# Reading a nanobody interface on glutathione S-transferase

The binder covers a surface of helices and loops on glutathione S-transferase from a Rhodospirillaceae bacterium, where exposed nonpolar side chains lie among charged ones, many of them glutamates.

Target: MTYRLYLSTNTYALTVQALMEDMGLDHELVWVDIFQDTPDEDLLKVSPHSRVPALNADGTVLFETGAIALWLAEQHGDGDYLIPPGDPRRGIFLQWFHYLATTLQPDVMMQFHPESYAADDATQARLREAAFGRLDKVFRTLDDALADGPWFFGDTITVLDFLLGMQATWPEIYPETIHAYPNLTRHQQALLERPSVQRVFGIHRETMRGNGEELVLAMEPAGW

Starting nanobody: QVQLVESGGGLVQAGGSLRLSCAASGSISSITVMGWYRQAPGKERELVAAINTYNGRTYYADSVKGRFTISRDNAKNTVYLQMNSLKPEDTAVYYCAAYDRRRRRSYWGQGTQVTVSS

Here is the predicted structure of the unmutated complex.
């Protein structure tokens, strides 16, 4: 299987990149700049909203980070990285999978991209403030879910931990810091100990420094 | 485009104080972090202090903790660096920087000289 991953620097796409590295999957990186005003023509062929990640798997194109992550775990993991159908824990796995995709991610989107929802600066500022209030509750809920951590399922890492881990790195989504959420902090520290994650973050941090994004790196949680 | 205008630099004796200002203008709605770098002759540029513009969280380099305070005035889109107990080692050109989250890039001021004499 030949994989081509479409990604931009320090986006949710590094979830898929880190998962593929952790699984030892060969892949090609197709770097696109989703932050430019004009959509990338090649990205539009594989991603209808010009968003990353998108994955080309021997001509089959997938988008949606969660779908890509779960599909890769089904193809390659020998039952690793997921809780399979038939397992009594499957319902809880699906619960948190959807929570990360349909509750956490929309509030993160509101925090980063209020311009997608309103044109005027005053309304954008109010939306961002509301997103902070919502994100505090979401992170407390996730912190409680990680109480017996470090992972959602204790000592068993799954795609859920990669889906959470990449978003949790961004300092702009916390009203204060990640350290207000001790179990989430422990989760991030455990994820950062993986060589695959260290390799992926190293690439993105080097690129961020080349792009002049050093200020945001200084604001990142301890252990980054 | 984002433009940053620094002011407040100058010459001061050791133990003295200065307050730097950085006013941001232009397309600033997606600026999420502002901060101050400094560069002394023959040295690498270093981040001195930073502030998150919407939640107020701050960062300080170890060399300035307890002596420097970064703050912001959102109504004026201005950040301040209060520099107290200045030392000759603080002598540098101080640059304001601002991070645009939407564009994933930083903007830089032209710099202001701070000279601390013995």
């Amino acid at each position: 299987m030949t994989y081509r991953l479409y990604l931009s620097t320090n986006t949710y796409a590094l979830t898929v990149q880190a998962l593929m590295e952790d699984m030892g999957l060969d892949h090609e990186l197709v770097w696109v700049d989703i932050f430019q005003d004009t959509p990338d023509e090649d990205l539009l062929k594989v991603s209808p909203h010009s968003r990353v990640p998108a994955l080309n798997a021997d001509g089959t194109v997938l988008f949606e980070t969660g779908a890509i992550a779960l599909w890769l775990a089904e193809q390659h993991g020998d039952g690793d990285y997921l809780i399979p159908p038939g397992d009594p824990r499957r319902g809880i796995f699906l619960q948190w999978f959807h929570y990360l995709a349909t509750t956490l991610q929309p509030d993160v989107m509101m925090q980063f991209h209020p311009e997608s929802y309103a044109a005027d600066d005053a309304t954008q500022a109010r939306l961002r403030e509301a997103a902070f209030g919502r994100l505090d509750k979401v992170f407390r809920t996730l912190d409680d879910a990680l109480a017996d951590g470090p992972w959602f399922f204790g000592d068993t890492i799954t795609v859920l931990d990669f889906l959470l881990g990449m978003q949790a790195t961004w300092p702009e989504i916390y009203p204060e810091t990640i350290h207000a959420y001790p179990n989430l902090t422990r989760h991030q520290q455990a994820l950062l100990e993986r060589p695959s994650v260290q390799r992926v973050f190293g690439i993105h941090r080097e690129t961020m420094r080349g792009n002049g994004e050093e200020l945001v790196l200084a604001m990142e949680p301890a252990g980054w | 485009q984002v433009q940053l205008v620094e002011s407040g630099g100058g010459l001061v004796q050791a133990g003295g104080s200065l307050r730097l200002s950085c006013a941001a203008s232009g397309s600033i709605s997606s600026i999420t972090v502002m901060g101050w770098y400094r560069q002394a002759p023959g040295k690498e540029r270093e981040l001195v202090a930073a502030i998150n513009t919407y939640n107020g969280r701050t960062y300080y380099a170890d060399s300035v903790k307890g002596r420097f305070t970064i703050s912001r005035d959102n109504a004026k889109n201005t950040v301040y660096l209060q520099m107290n107990s200045l030392k000759p080692e603080d002598t540098a050109v101080y640059y304001c920087a601002a991070y645009d989250r939407r564009r994933r890039r930083s903007y830089w001021g032209q710099g202001t000289q701070v000279t601390v004499s013995s």

Every structure here is computed, and every gain, loss or tie is an estimate rather than a measurement. Numbering runs sequentially along each chain, without an antibody scheme. Each step mutates the running best and is compared with it.

## Step 1: S29W

What does a large aromatic ring do in CDR1?

Result: The modelled interaction is essentially unchanged, so the starting design stays. Ser29 only grazes the target, whereas tryptophan rests on target Pro114 and Arg128. Contacts elsewhere both form and break, perhaps cancelling out.

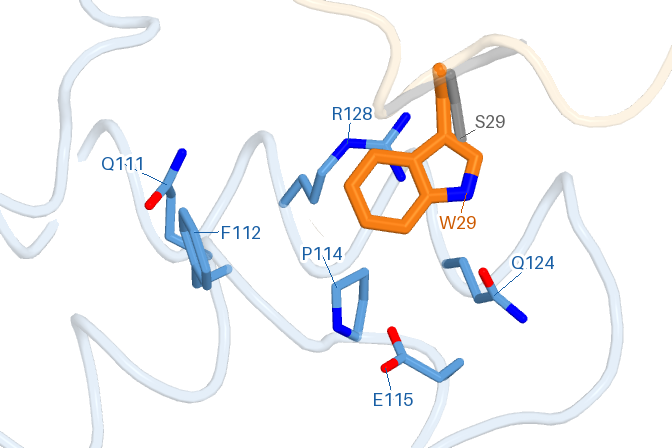
S29W near target Pro114 and Arg128, with the old binder laid onto the new pose, the old side chain gray, the new one orange and target residues blue. Here and below, any dashes link polar atoms that lie close in one sampled model; the text follows the consensus of the predictions, so the two can differ.

## Step 2: V33I/G56P

What follows from a longer side chain in CDR1 and a stiffer backbone in CDR2?

Result: The pair is favored by the calculation and becomes the running best. Ile33 keeps valine's contacts with target Leu215 and Met219 and adds Val216, while Pro56 brushes target Pro175, where glycine had no steady partner. Fuller nonpolar packing or a more rigid loop could be responsible.

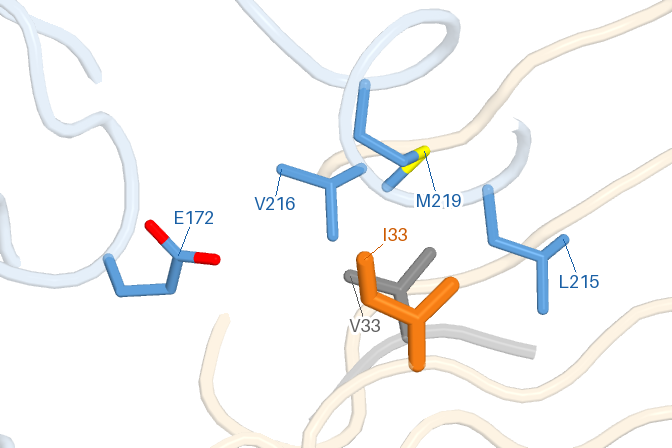
V33I beside target Leu215, Val216 and Met219.

## Step 3: N52L/Y54L

How do two leucines fare in CDR2?

Result: The design is predicted to bind better, and both are carried forward. Asn52 lay against target Met219; leucine also reaches Pro171 and Glu172. Leu54 keeps tyrosine's packing on target Arg128 and Phe132. Binder Thr32 gains a hydrogen bond and Arg101 a salt bridge, both to target Glu172. The loops may fit more snugly, though neither mutation can claim the gain alone.

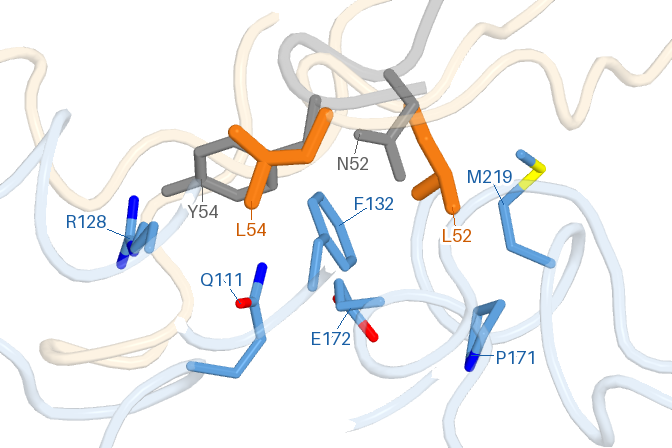
N52L/Y54L among target Arg128, Phe132, Pro171, Glu172 and Met219.

## Step 4: Y99F

Does one hydroxyl in CDR3 matter?

Result: The modelled interaction gets much weaker, and tyrosine stays. Tyr99 hydrogen-bonds to target Glu213 and packs against Glu213, Leu215 and Val216. Phenylalanine retains only Leu215, suggesting that the hydroxyl both pairs with the acid and positions the ring.

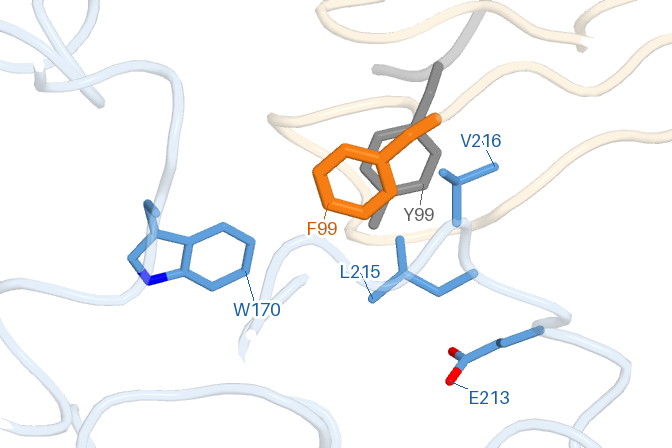
Y99F near target Glu213, Leu215 and Val216.

## Step 5: N55Y/R57I

What if two polar CDR2 residues become more hydrophobic?

Result: The calculation strongly disfavors the pair, which is dropped. Asn55 hydrogen-bonds to the backbone of target Pro171 and Tyr174; tyrosine simply leans on Pro175. Ile57 still touches target Met219 but lacks arginine's bond to its backbone and its contact with Thr177. Binder Arg101 also loses its salt bridge. Lost bonds or awkward bulk could explain the decline.

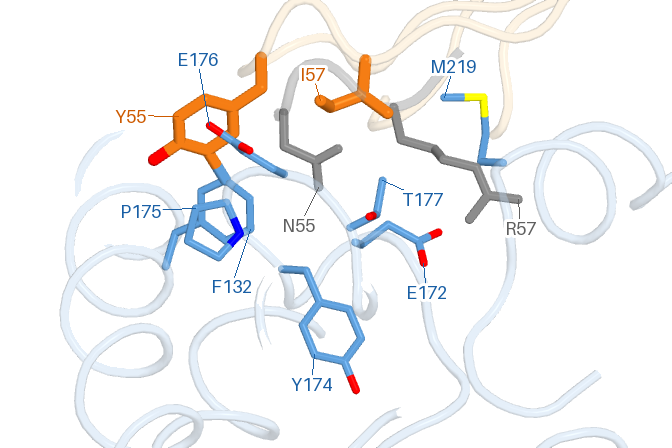
N55Y/R57I near target Tyr174, Pro175, Thr177 and Met219.

## Step 6: L52R

What does a positive charge do at this CDR2 position?

Result: The variant is predicted to bind worse, so leucine remains. Arginine touches target Pro171 and Met219 but gives up leucine's packing on Glu172 without forming a salt bridge. Binder Thr32 loses its bond to that glutamate too. A compact nonpolar side chain seems to fit better here.

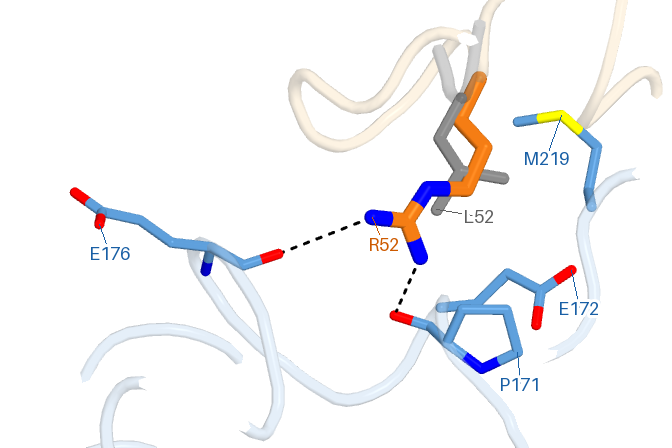
L52R beside target Pro171, Glu172 and Met219.

## Step 7: N55G

What happens when CDR2 position 55 has no side chain?

Result: The modelled interaction gets stronger, and this becomes the running best. Asparagine's hydrogen bonds to the target backbone disappear, and glycine only skims target Phe132. Elsewhere, binder Ser29, Ala50 and Leu54 gain packing on target Gln124, Met219 and Glu129, respectively. Glycine may let the loop settle more comfortably, and the lost asparagine bonds alone now seem an unlikely explanation for step 5.

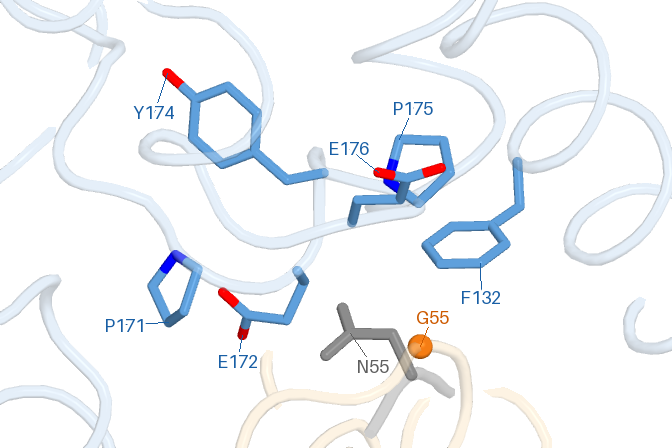
N55G near target Phe132, Pro171 and Tyr174.

## Step 8: G35S

How does a small polar side chain fare at the end of CDR1?

Result: Serine is strongly disfavored by the calculation, and glycine stays. Gly35 lightly touches target Leu215. The variant yields no reliable pose, so crowding of that leucine is only a possible explanation.

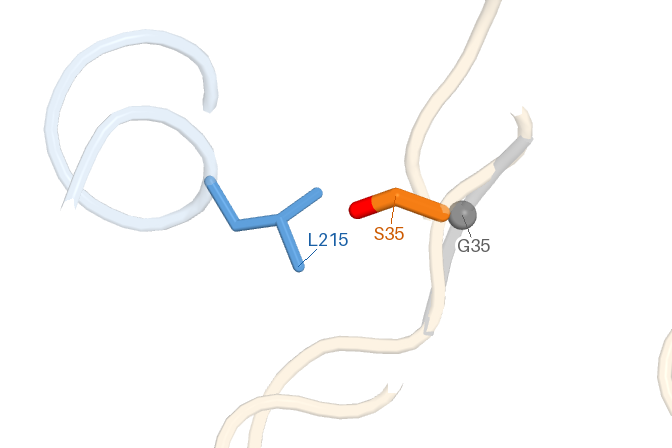
G35S near target Leu215, with the variant laid onto the earlier design's pose.

## Step 9: I33V/R101Y

What comes of restoring valine in CDR1 while placing tyrosine in CDR3?

Result: Predicted binding is worse, and neither is kept. Val33 touches the same target residues as isoleucine. Tyr101 keeps arginine's contact with target Phe112 and adds Phe35 and His113, but cannot form the salt bridge to Glu172. Binder Thr32 also lets go of that acid. Losing these polar links may outweigh the added packing.

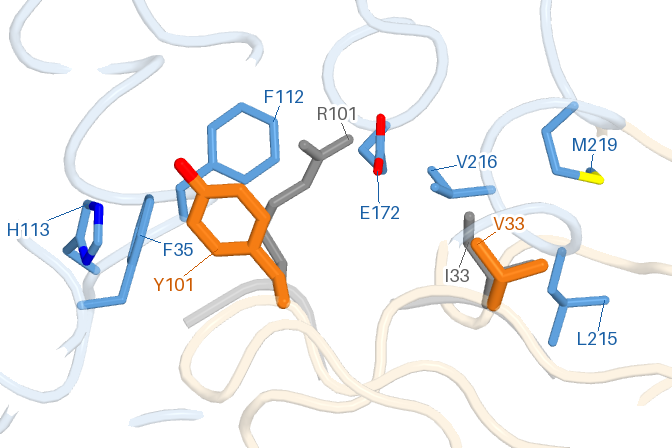
I33V/R101Y among target Phe35, Phe112, His113, Glu172, Leu215, Val216 and Met219.

## Step 10: G55K/A97G

How does lysine in CDR2 combine with glycine at the base of CDR3?

Result: The modelled interaction becomes far weaker, and the pair is set aside. Unlike glycine, Lys55 forms a salt bridge with target Glu129 and packs on Phe132 and Pro175, but binder Leu54 loses Glu129. Position 97 grazes target Leu215 either way. The contacts do not explain so large a decline; either mutation might unsettle its loop.

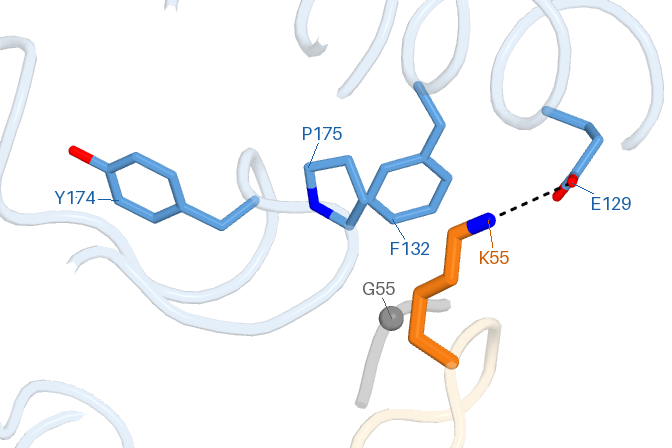
G55K near target Glu129, Phe132 and Pro175.

## Step 11: S27P

What does proline do early in CDR1?

Result: The calculation finds little difference, so serine stays. Both residues make only glancing contact with target Asp121. Binder Ile28 and Ser29 gain hydrogen bonds to that aspartate, but such bonds may be worth little where water competes for them.

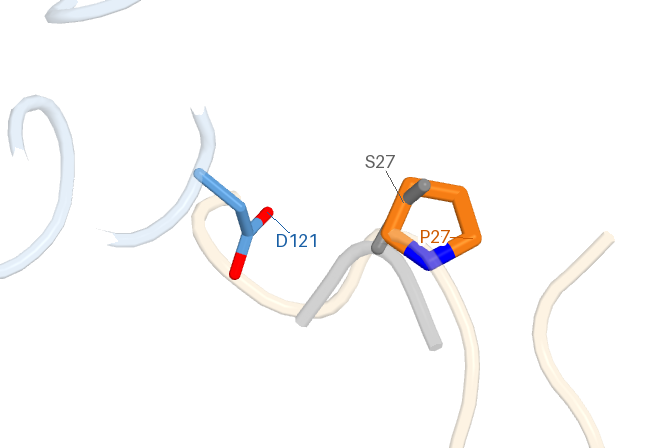
S27P beside target Asp121.

## Step 12: G35F/Y59N

What if CDR1 gains a ring while CDR2 loses one?

Result: The design is predicted to bind far worse and is discarded. Gly35 sits by target Leu215 and Tyr59 rests on target Ala218, but the variant cannot be placed with confidence. Given step 8, crowding at position 35 is plausible, although Y59N may contribute.

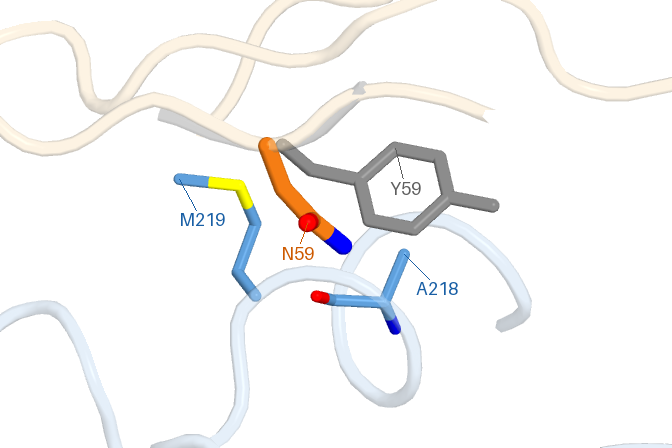
Y59N near target Ala218 and Met219, with the variant laid onto the earlier design's pose.

## Step 13: S29T/P56F

What do larger residues do at these CDR1 and CDR2 positions?

Result: The modelled interaction holds about level, and the running best stands. Thr29 keeps serine's hydrogen bond to target Gln124, loses the backbone bond to Arg128 and touches Asp121. Phe56 retains proline's contact with target Pro175 but not Glu176. Both positions appear tolerant.

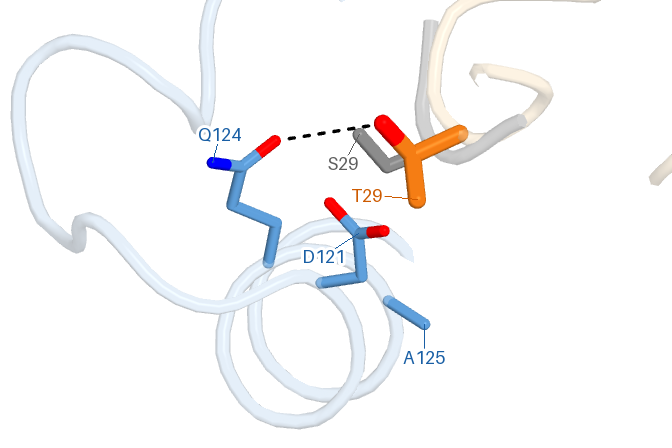
S29T near target Asp121, Gln124 and Ala125.

## Step 14: S29Y/I33V

How do tyrosine and valine fare together in CDR1?

Result: Predicted binding is about the same, so neither is adopted. Tyr29 trades serine's bonds to target Gln124 and Arg128 for packing on Asp121 and Ala125. Val33 again preserves isoleucine's partners, which hints that R101Y was the costlier mutation in step 9.

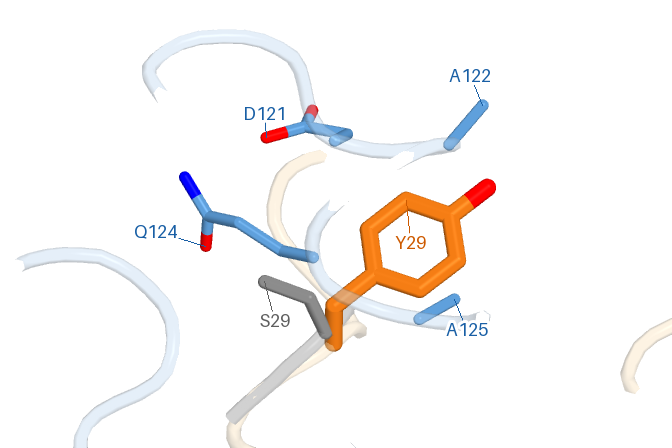
S29Y near target Asp121, Gln124 and Ala125.

## Step 15: I31Q/R101Y

What happens when glutamine in CDR1 accompanies tyrosine in CDR3?

Result: The pair is heavily disfavored by the calculation and is not kept. Ile31 only brushes target Arg128, whereas glutamine hydrogen-bonds to Arg128, Glu172 and the Phe112 backbone. Tyr101 stays on target Phe112 without arginine's salt bridge. The pose shifts, and binder Ser29 and Thr32 lose their bonds to target Gln124 and Glu172. The new bonds may come at the expense of a better arrangement.

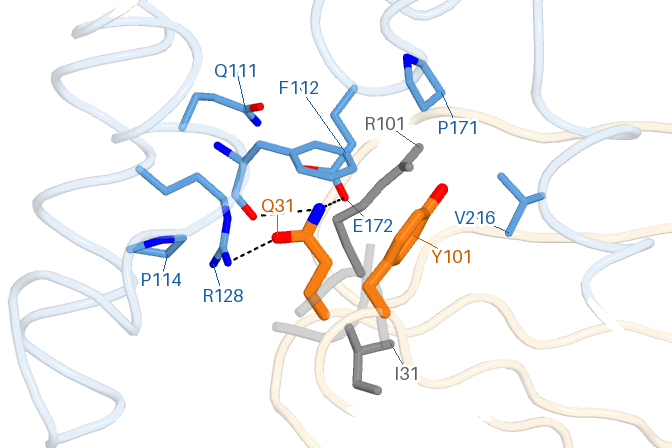
I31Q/R101Y among target Phe112, Arg128 and Glu172.

## Step 16: Y59E/R102N

What follows from adding an acid to CDR2 and removing a base from CDR3?

Result: The modelled interaction weakens, leaving the running best in place. Glu59 touches target Met219 in place of tyrosine's partner, Ala218. Asn102 replaces arginine's salt bridge to target Glu115 with a hydrogen bond, and binder Arg104 loses its bridge to target Glu213. Both mutations make the binder more negative, which probably suits this acidic surface poorly.

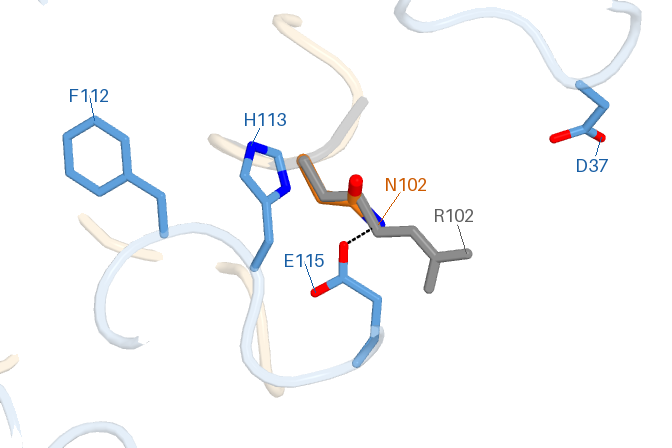
R102N near target Asp37 and Glu115.

## What this target wants from a binder

The best design overall comes from step 7 and carries V33I/N52L/Y54L/N55G/G56P. It is predicted to bind far better than the start, with a confidently modelled interface.

Final nanobody: QVQLVESGGGLVQAGGSLRLSCAASGSISSITIMGWYRQAPGKERELVAAILTLGPRTYYADSVKGRFTISRDNAKNTVYLQMNSLKPEDTAVYYCAAYDRRRRRSYWGQGTQVTVSS

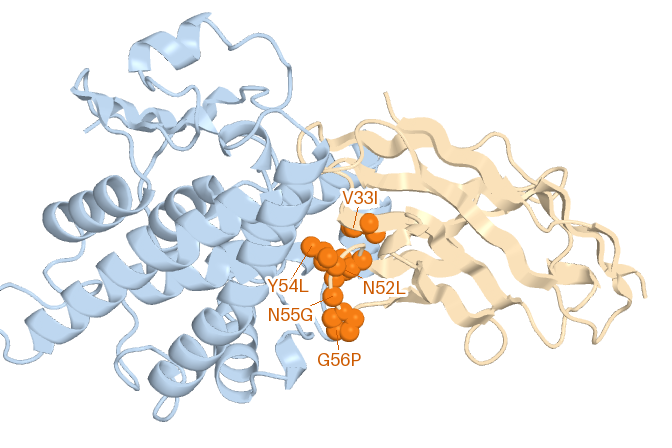
The final complex, with the target pale blue, the binder pale orange and side chains that differ from the start as orange spheres.

The predictions favor nonpolar cover for target Leu215, Val216 and Met219, supplied by binder isoleucine or valine at 33 together with Tyr37, Leu47, Ala50 and Leu52. Binder Leu54 extends this packing to target Phe132. Position 99 calls for tyrosine, whose hydroxyl meets target Glu213.

Around that patch, the favored design answers acids with arginines: binder Arg101, Arg102, Arg103 and Arg104 pair with target Glu172, Glu115, Asp37 and Glu213, respectively. Binder Thr32 also bonds to Glu172, and Arg57 to the target backbone at Met219 and Glu220.

Glycine is preferred at binder positions 35 and 55, while 27, 29 and 56 appear forgiving. The calculations argue against a side chain at 35, arginine at 52 and phenylalanine at 99. Less directly, since these mutations come in pairs, they discourage bulk at 55 and removing the arginines at 57, 101 or 102.